Interviewer: An arginine sits close to two aspartates in one loop of our target, a conjugative transposon protein from Bacillota.

The target sequence is: MELKYVVPNMEKTFGNLEYAGEGNIEQRRVNGRNTILSRSYNLYSDIQRADDIIVILPVEAGEKHFEVEKRVKLINSRITAEGYKIGNRGFTNYILHADDMIEA

The starting minibinder, 91 residues long, is: SIFESEKVSVKVEKEGDYLLVTVTAKSPEDEDLLSKFRKLVYRRFAKEPGGPPFKKAQEAEDGNLLLVFFKEEYEEKALEVIKDFLKELSQ

Predicted complex (target, then binder):
């Protein structure tokens, strides 16, 4: 069973989010050219310190260029969690989706 | 390999195709240093294409250790971050 998006209380769930660096860019090949579908960024939460946090923004949000540790907030955020393993160790990634990311 | 300071212990070992770095706080008041290590890793690799050179960073539930799984090709860079972290603690 795949969990749908959850719209969280961002303050209670993540507290302050800080920009932590660029993530992956999702692309698809169209007519011999790569088309950007989304951009992801790494975030750090002062409450969820134990977990990696990735936000995925649509291409319409543009490229984001923040200094590391800059406080940010997400517009219309929703969250999923994905389990995975490294060897025999299990882990969870929090995946945030948002319409935009701005300075807080 | 094990690196020591008065406040933390850092163990480095191979875990499959990853380099597992374990940072352990020696006392409860030093547990905030684990988040400092994690932030140092993010800061050092903020502009790396594809994000930080690790697969996962996770604190233990009781907060006394941090596990960081670096991609094996980043061993030298991971060791540099560990040395920098320990140097900052001695200042």
């Amino acid at each position: 069973m795949e969990l749908k998006y959850v719209v969280p209380n961002m303050e209670k769930t993540f507290g302050n989010l800080e920009y932590a660096g660029e993530g992956n860019i999702e692309q698809r090949r169209v007519n011999g050219r790569n088309t950007i579908l989304s951009r992801s960024y790494n975030l750090y939460s002062d409450i969820q310190r134990a977990d990696d946090i990735i936000v995925i923004l649509p291409v319409e949000a543009g490229e984001k260029h923040f200094e590391v540790e800059k406080r940010v907030k997400l517009i219309n955020s929703r969250i999923t969690a994905e389990g995975y393993k490294i060897g025999n160790r299990g882990f969870t990634n929090y995946i945030l989706h948002a319409d935009d990311m701005i300075e807080a | 390999s094990i690196f020591e300071s008065e406040k933390v212990s850092v163990k480095v070992e191979k875990e499959g195709d990853y380099l597992l770095v374990t940072v352990t706080a020696k006392s409860p008041e030093d547990e905030d240093l684990l988040s400092k290590f994690r932030k140092l890793v993010y800061r050092r690799f903020a502009k790396e294409p594809g994000g930080p050179p690790f697969k996962k960073a996770q604190e233990a539930e009781d907060g006394n250790l941090l596990l960081v799984f670096f991609k094996e090709e980043y061993e030298e860079k991971a060791l540099e971050v560990i040395k920098d972290f320990l140097k900052e603690l001695s200042q």

What kind of evidence do we have?

Designer: Every structure and binding outcome here comes from a prediction model, and none is measured. The binder meets the target mainly through its first helix and fourth strand.

Interviewer: Binder Phe54, in that strand, grazes target Asp52. Does binding survive F54K intact?

Designer: Yes, it is predicted to stay about the same. The mutant's placement is uncertain, though, so I can't say what the lysine touches. The starting design remains the running best.

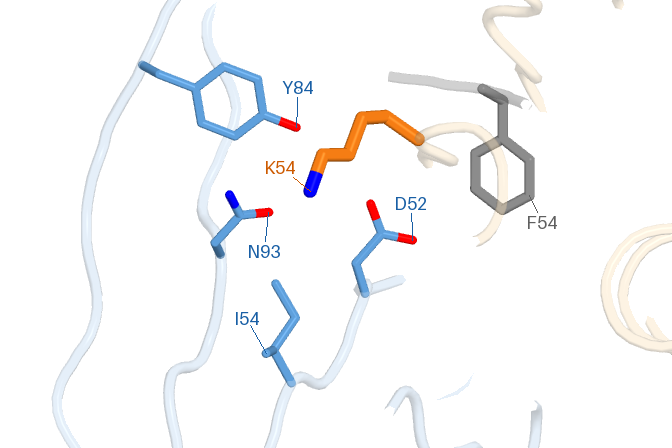
F54K is overlaid on the earlier pose, with the old side chain gray, the new one orange, and target Asp52, Ile54, Tyr84 and Asn93 blue. In every panel, a dashed line is a polar contact in that particular model; the description keeps to bonds found in a majority of the models.

Interviewer: Binder Gln58, on the same strand, rests against target Phe91. Q58M would impair recognition of the target. True?

Designer: Not true; predicted recognition stays steady. No reliable pose shows whether methionine reaches that ring, and the mutation is not kept.

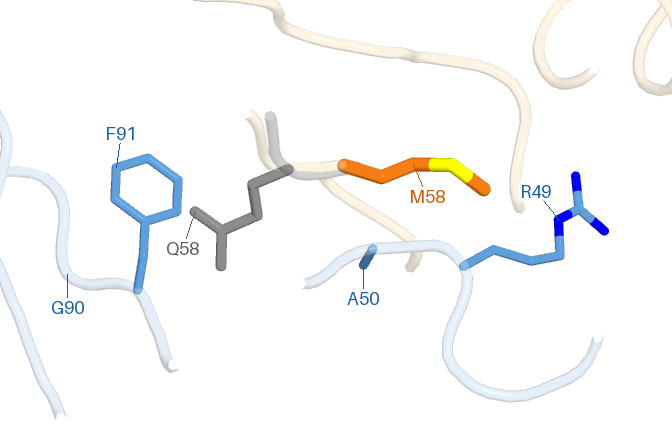
Q58M is shown with target Arg49, Ala50 and Phe91.

Interviewer: Its neighbour Glu59 lies against target Arg49. How does E59D stack up against the running best?

Designer: Roughly level in predicted binding. The shorter acid leans on target Ala50 instead, apparently an even trade, so Glu59 stays.

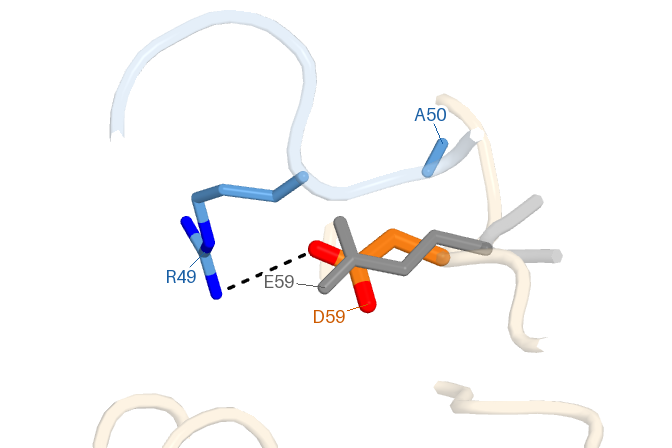
E59D is shown with target Arg49 and Ala50.

Interviewer: Take F54H, E59W and L67Q together. Binder Phe54 brushes target Asp52, Glu59 meets target Arg49, and Leu67 in strand five skims target Arg89. Does binding survive intact?

Designer: No, it is predicted to weaken. With no trustworthy pose, I can't single out a cause, and all are dropped.

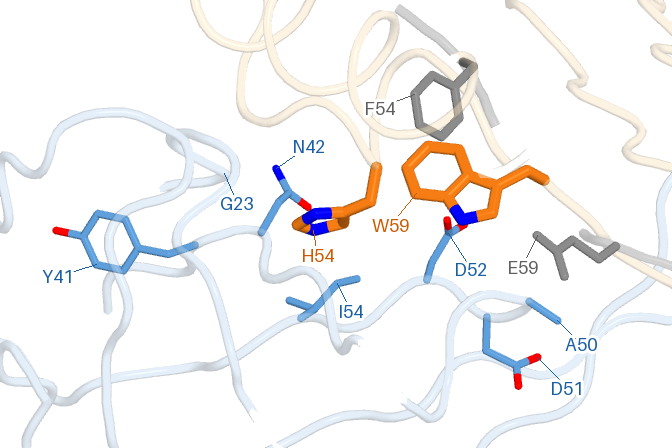
F54H and E59W are overlaid on the earlier pose near target Asn42, Ala50, Asp51 and Asp52.

Interviewer: In the binder's helix, Lys39 pairs with target Glu18 and lies on Tyr44. On its strand, Ala57 grazes target Ala50 and Asp52, and Glu59 meets target Arg49. K39F, A57K and E59Q would impair recognition. True?

Designer: True, as modelled, and the pose is unresolved. Losing the Lys39 salt bridge could contribute, but the other mutations may matter too.

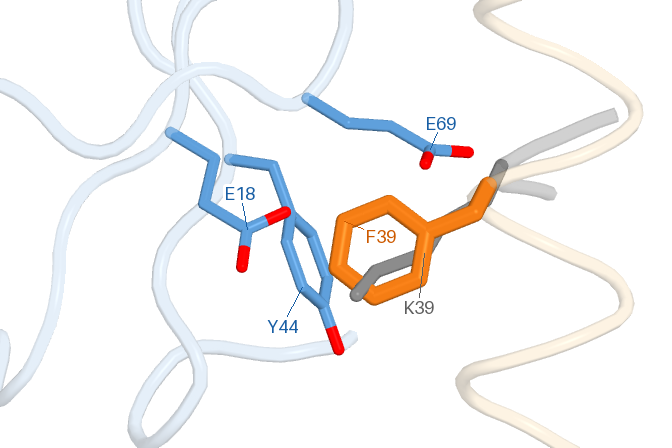
K39F is shown with target Glu18, Tyr44 and Glu69.

Interviewer: Consider R38M, K39A and K56L. Besides those Lys39 contacts, binder Arg38 touches target Tyr44, the Arg49 backbone and Asp52, while binder Lys56 touches target Asp51, Tyr84, Phe91 and the Thr92 backbone. How does this mutant compare with the running best?

Designer: Behind it in predicted binding, with no dependable pose. Each old side chain forms a salt bridge with a target acid, so removing their positive charges together is a plausible cause.

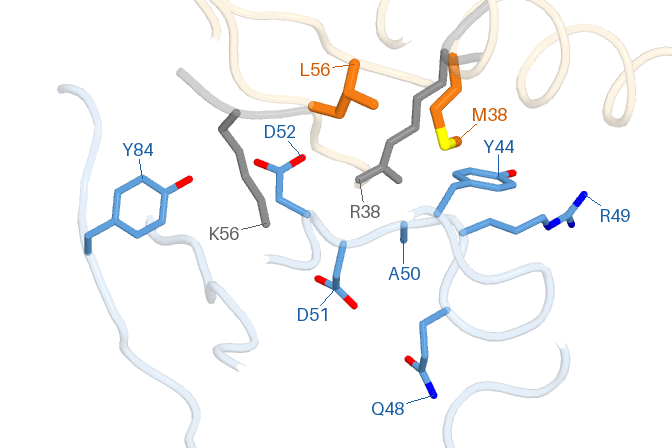
K56L and R38M are overlaid on the earlier pose near target Tyr44, Arg49, Asp51, Asp52 and Tyr84.

Interviewer: Binder Ser35, in the helix, hydrogen-bonds to target Tyr44 and Arg49. Binder Pro53, in strand four, has no lasting contact. Does binding survive S35E with P53L?

Designer: Yes, and it is predicted to improve. Glu35 keeps the bond to Tyr44, lies against both target residues and adds a salt bridge to Arg49. Leu53 only brushes target Asp52 and Ile86, but the binder's Phe54 backbone now hydrogen-bonds to Asp52. The acid may suit the arginine, and removing proline may free the strand to pair. Both enter the running best.

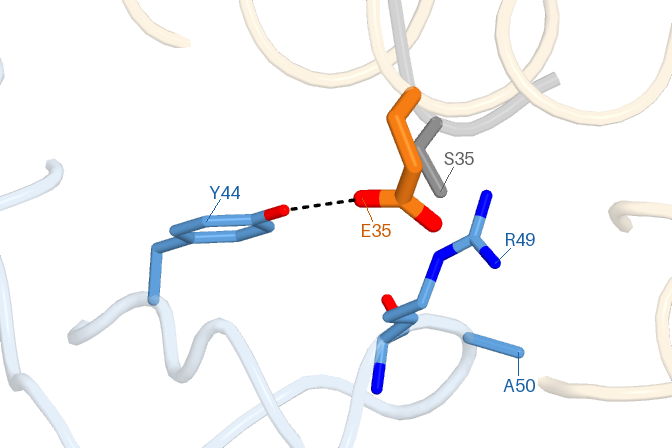
S35E is shown with target Tyr44, Arg49 and Ala50.

Interviewer: The binder's helix pairs Lys39 with target Glu18, and Arg43 with target Glu69. K39L with R43Y would impair recognition. True?

Designer: True, predicted recognition suffers badly, and no clear pose emerges. Neither replacement can form a salt bridge, which suggests that these target acids favor positive partners.

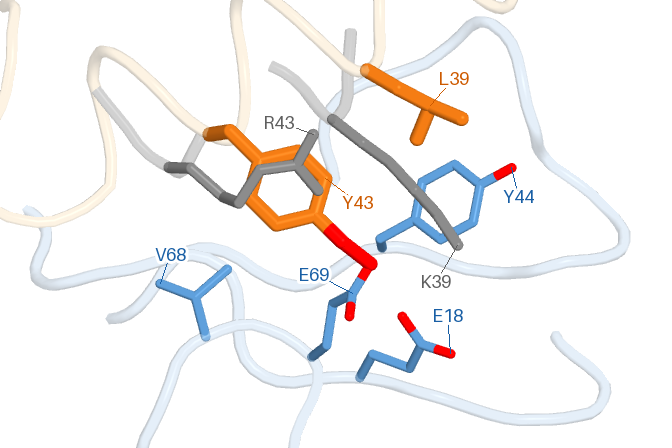
R43Y and K39L are shown with target Glu18, Tyr44, Val68 and Glu69.

Interviewer: Binder Asp32, in the helix, now pairs with target Arg49. Binder Lys55, in strand four, pairs with target Asp52, hydrogen-bonds to Tyr84 and Asn93, and lies against Tyr84 and Phe91. How does D32W with K55T stack up?

Designer: Roughly level in the prediction, so neither is kept. Trp32 finds no stable partner, Thr55 keeps only target Phe91, and binder Glu35 loses its salt bridge. The contacts don't explain why this costs so little.

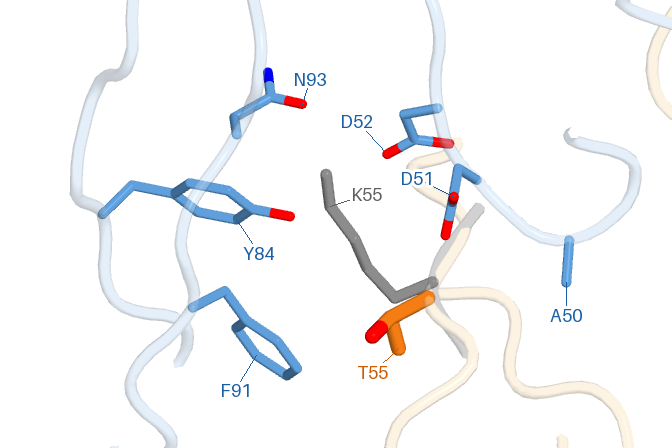
K55T is shown with target Asp52, Tyr84, Phe91 and Asn93.

Interviewer: Lys47, in a binder loop, just reaches target Glu22. Does binding survive K47Y intact?

Designer: No, it is expected to weaken. Tyrosine only skims target Glu22, Phe66, Glu67 and Val68, while the binder's fourth strand loses backbone bonds to target Asp51 and Asp52. The ring may unsettle the fit without gaining a firm hold.

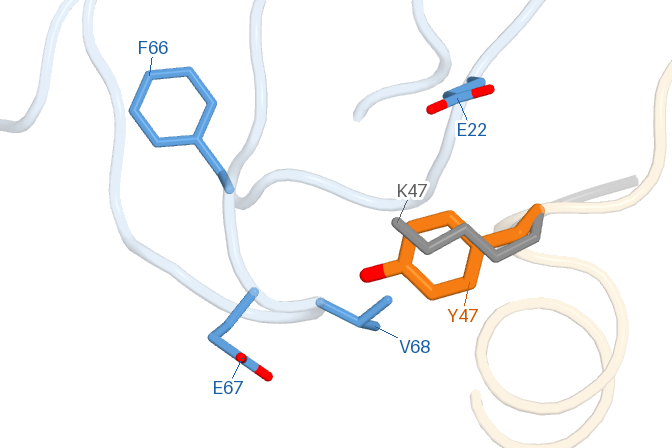
K47Y is shown with target Glu22, Phe66, Glu67 and Val68.

Interviewer: Binder Tyr18, in strand three, rests on target Ile86, and Glu31 in the helix grazes target Arg49. Y18T with E31I would impair recognition. True?

Designer: Not true; computed recognition stays steady. Thr18 hardly reaches Ile86 and Ile31 has no regular contact, but binder Leu53 settles against Ile86, perhaps compensating. Neither mutation is carried forward.

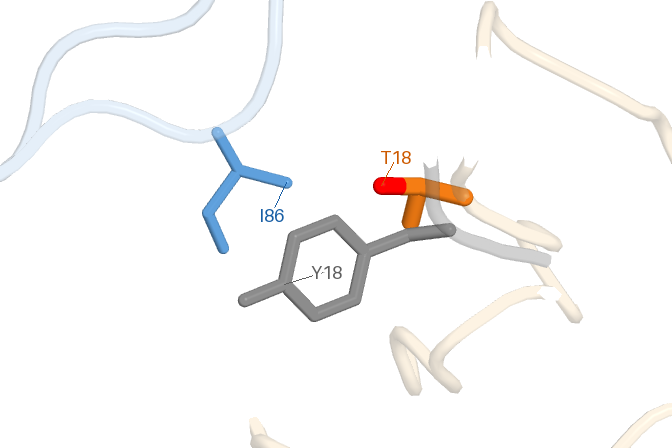
Y18T is shown with target Ile86.

Interviewer: Neither binder Asp17, in a loop, nor Ala57, in strand four, now holds a steady contact. How does D17E with A57S fare against the running best?

Designer: Ahead of it in predicted binding, so both are kept. Neither new side chain consistently touches the target. Binder Arg38 gains a bond to the target's Ala50 backbone, while binder Glu35 loses its salt bridge and its packing against target Tyr44. These shifts don't clearly explain the gain.

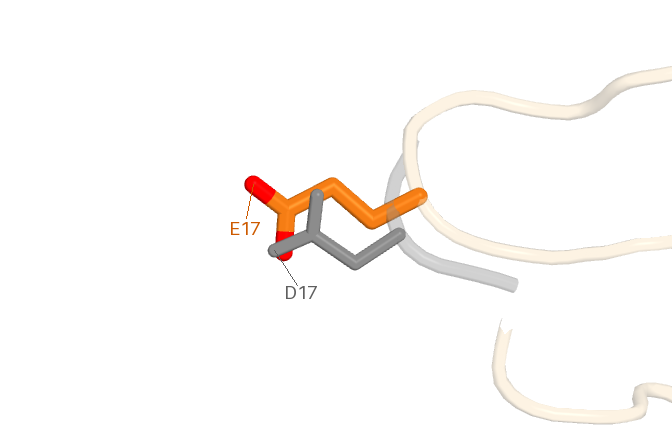
D17E is shown with no target residue near enough to draw.

Interviewer: Binder Leu20, in strand three, skims target Arg89. Tyr42 in the helix lies on target Ala20 and Tyr44, and Lys55 retains its network around target Asp52. Does binding survive L20E, Y42V and K55I?

Designer: No, it is predicted to weaken sharply, without a credible pose. Valine may be too small to replace the tyrosine ring, but this mutant can't separate the causes.

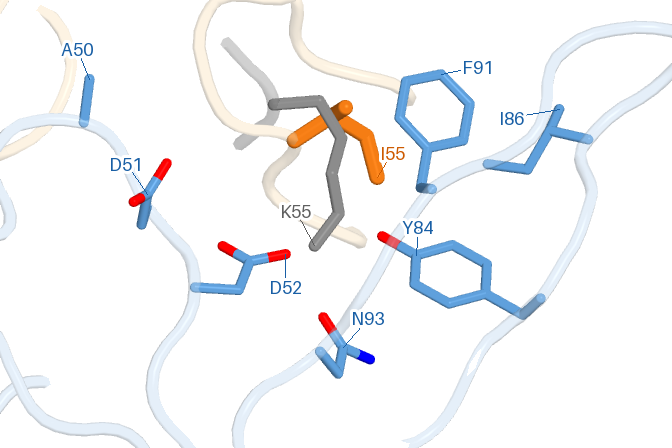
K55I is shown with target Asp52, Tyr84, Phe91 and Asn93.

Interviewer: K55I alone replaces the lysine touching target Asp52, Tyr84, Phe91 and Asn93. That would impair recognition. True?

Designer: True, in the prediction, though less severely, so L20E or Y42V probably adds harm. Ile55 bonds to Asp52 through its backbone, while binder Phe54 gives up that role and lies against target Tyr84 and Ile86. Losing lysine's polar contacts may matter, but the tolerated mutant containing K55T suggests that isn't the whole explanation.

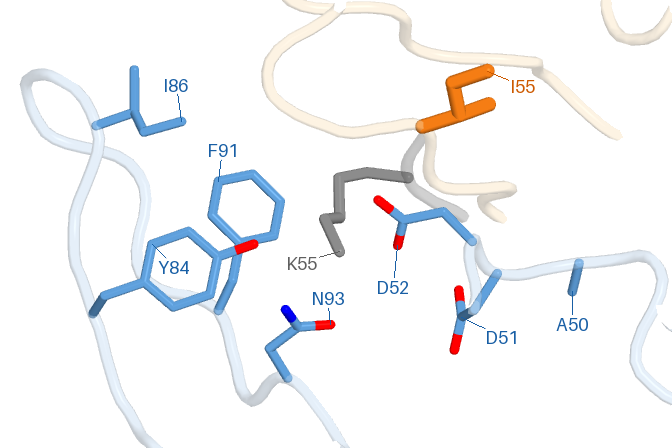
K55I is shown with target Asp52, Tyr84, Ile86 and Phe91.

Interviewer: Binder Glu13, in strand two, brushes target Arg89. Ala46, in a binder loop, bonds backbone to backbone with target Glu22. How does E13A with A46L stack up?

Designer: Far behind the running best in predicted binding, with its placement uncertain. Leucine might crowd that close backbone approach, although E13A could also contribute.

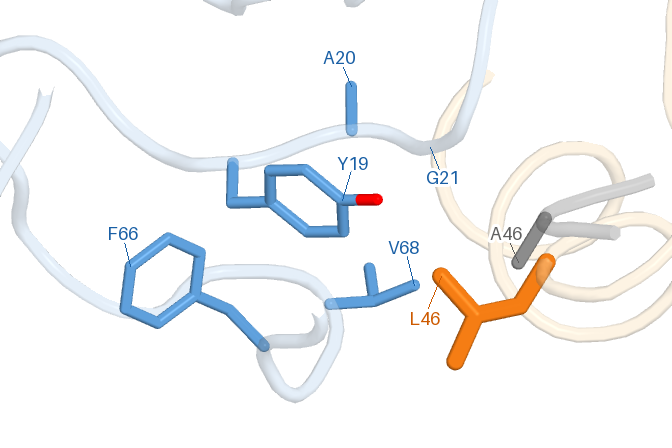
A46L is shown with target Ala20, Gly21, Phe66 and Val68.

Interviewer: Binder Glu15, in strand two, pairs with target Arg89. Binder Phe54 holds target Asp52 by backbone bonds and packing, and Lys55 holds it by a salt bridge. Does binding survive E15W, F54K and K55I?

Designer: Yes, and it is predicted to improve, making this the running best. Lys54 forms salt bridges with target Asp51 and Asp52, lies against Ile86 and Phe91, and hydrogen-bonds to Asn93. Binder Ile55 takes over the backbone bonds to Asp52, while Trp15 has no steady partner.

Separately, F54K is neutral in the starting design and K55I is unfavorable later. Together they may let the strand shift, with Lys54 filling the role Lys55 leaves. That is an inference, and E15W's share is unknown.

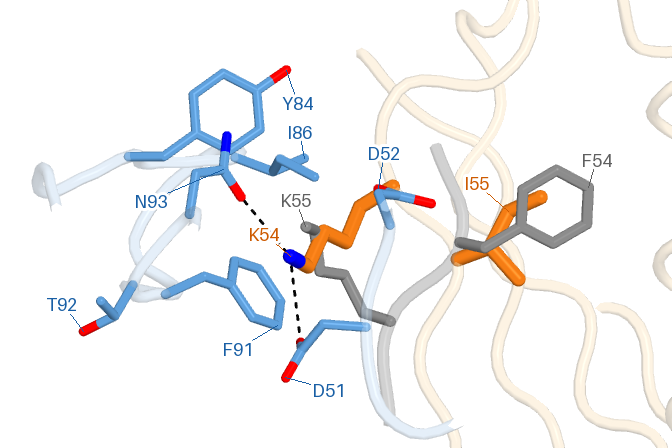
F54K and K55I are shown with target Asp51, Asp52, Tyr84, Phe91 and Asn93.

Interviewer: Binder Arg38 now lies on target Tyr44 and bonds to the Arg49 backbone. R38V would impair recognition. True?

Designer: Not true; modelled recognition improves, and the mutation is kept. Val38 nestles against target Ala50. Binder Ser57 trades its contacts with target Arg49 and Ala50 for hydrogen bonds to Asp51, and binder Ile55 presses against target Asp52. The arginine already lacks its original salt bridge, so a compact nonpolar residue may cost little and give the strand room to settle.

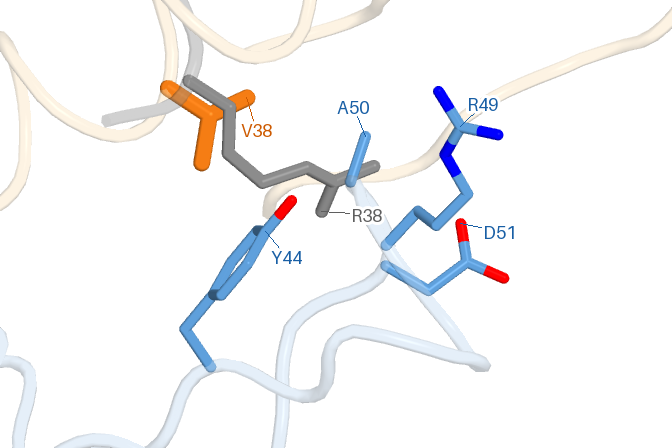
R38V is shown with target Tyr44, Arg49, Ala50 and Asp51.

Interviewer: Binder Ala46 bonds to the target's Glu22 backbone, Ser57 bonds to target Asp51, and Phe69 in strand five lies against target Ile86, Arg89 and Phe91. How does the A46K, S57H and F69M mutant stack up?

Designer: Far behind the running best, by prediction. Lys46 keeps the backbone bond and reaches target Val68, but binder Lys47 loses its packing on Glu22. His57 meets target Ala50 and retains only the backbone bond to Asp51, while Met69 merely grazes Ile86. Lost aromatic packing and the missing serine bond are plausible causes, though neither is isolated.

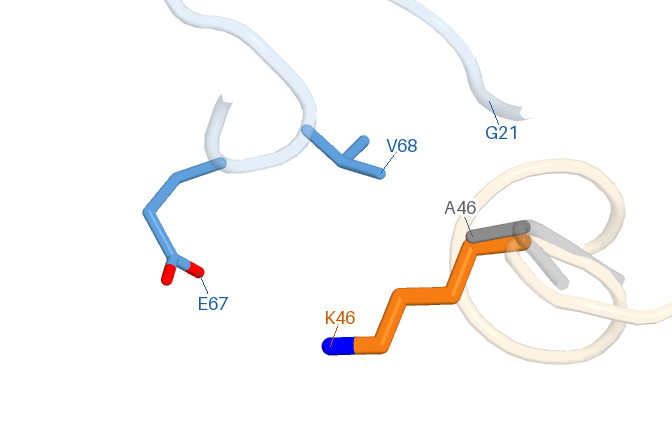
A46K is shown with target Gly21, Glu67 and Val68.

Interviewer: Which design comes out best overall?

Designer: The one carrying E15W, D17E, S35E, R38V, P53L, F54K, K55I and A57S. Its predicted binding is far better than the start's, and its interface is modelled with confidence.

Its sequence is: SIFESEKVSVKVEKWGEYLLVTVTAKSPEDEDLLEKFVKLVYRRFAKEPGGPLKIKSQEAEDGNLLLVFFKEEYEEKALEVIKDFLKELSQ

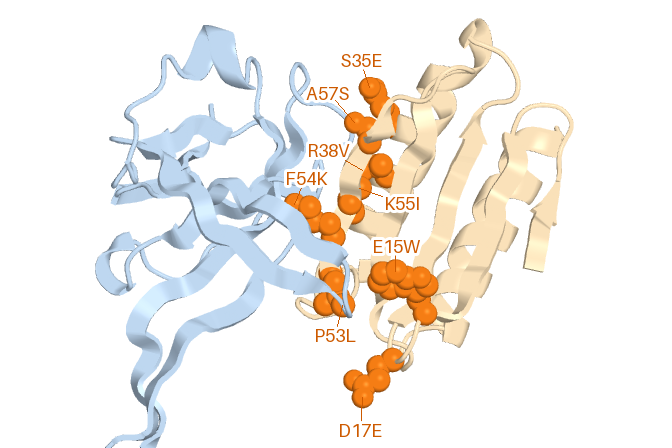
The whole final complex shows the target in pale blue and the binder in pale orange, with side chains that differ from the start as orange spheres.

Interviewer: What does this target want from a binder?

Designer: The predictions favor a strand that hydrogen-bonds along target Asp51 and Asp52. On the binder, that means a lysine at 54 reaching target Asp52 and Asn93 beside Tyr84 and Phe91, backbone pairing from Ile55, and Lys56 and a small polar Ser57 facing Asp51.

Along the binder's helix, they favor acids at 32 and 35 for target Arg49, a compact valine at 38 for target Ala50, and positive charges at 39 and 43 for target Glu18 and Glu69. Binder rings cover the neighbouring surfaces: Tyr42 lies on target Ala20, Asn42 and Tyr44, while Trp15, Tyr18 and Phe69 share the target patch of Ile86, Arg89 and Phe91.

The predictions disfavor tyrosine at binder position 47, and isoleucine at 55 without the neighbouring lysine at 54. On the less direct evidence of combined mutations, they also argue against removing the positive charges at 39 and 43, enlarging Ala46, or giving up the rings at 42 and 69.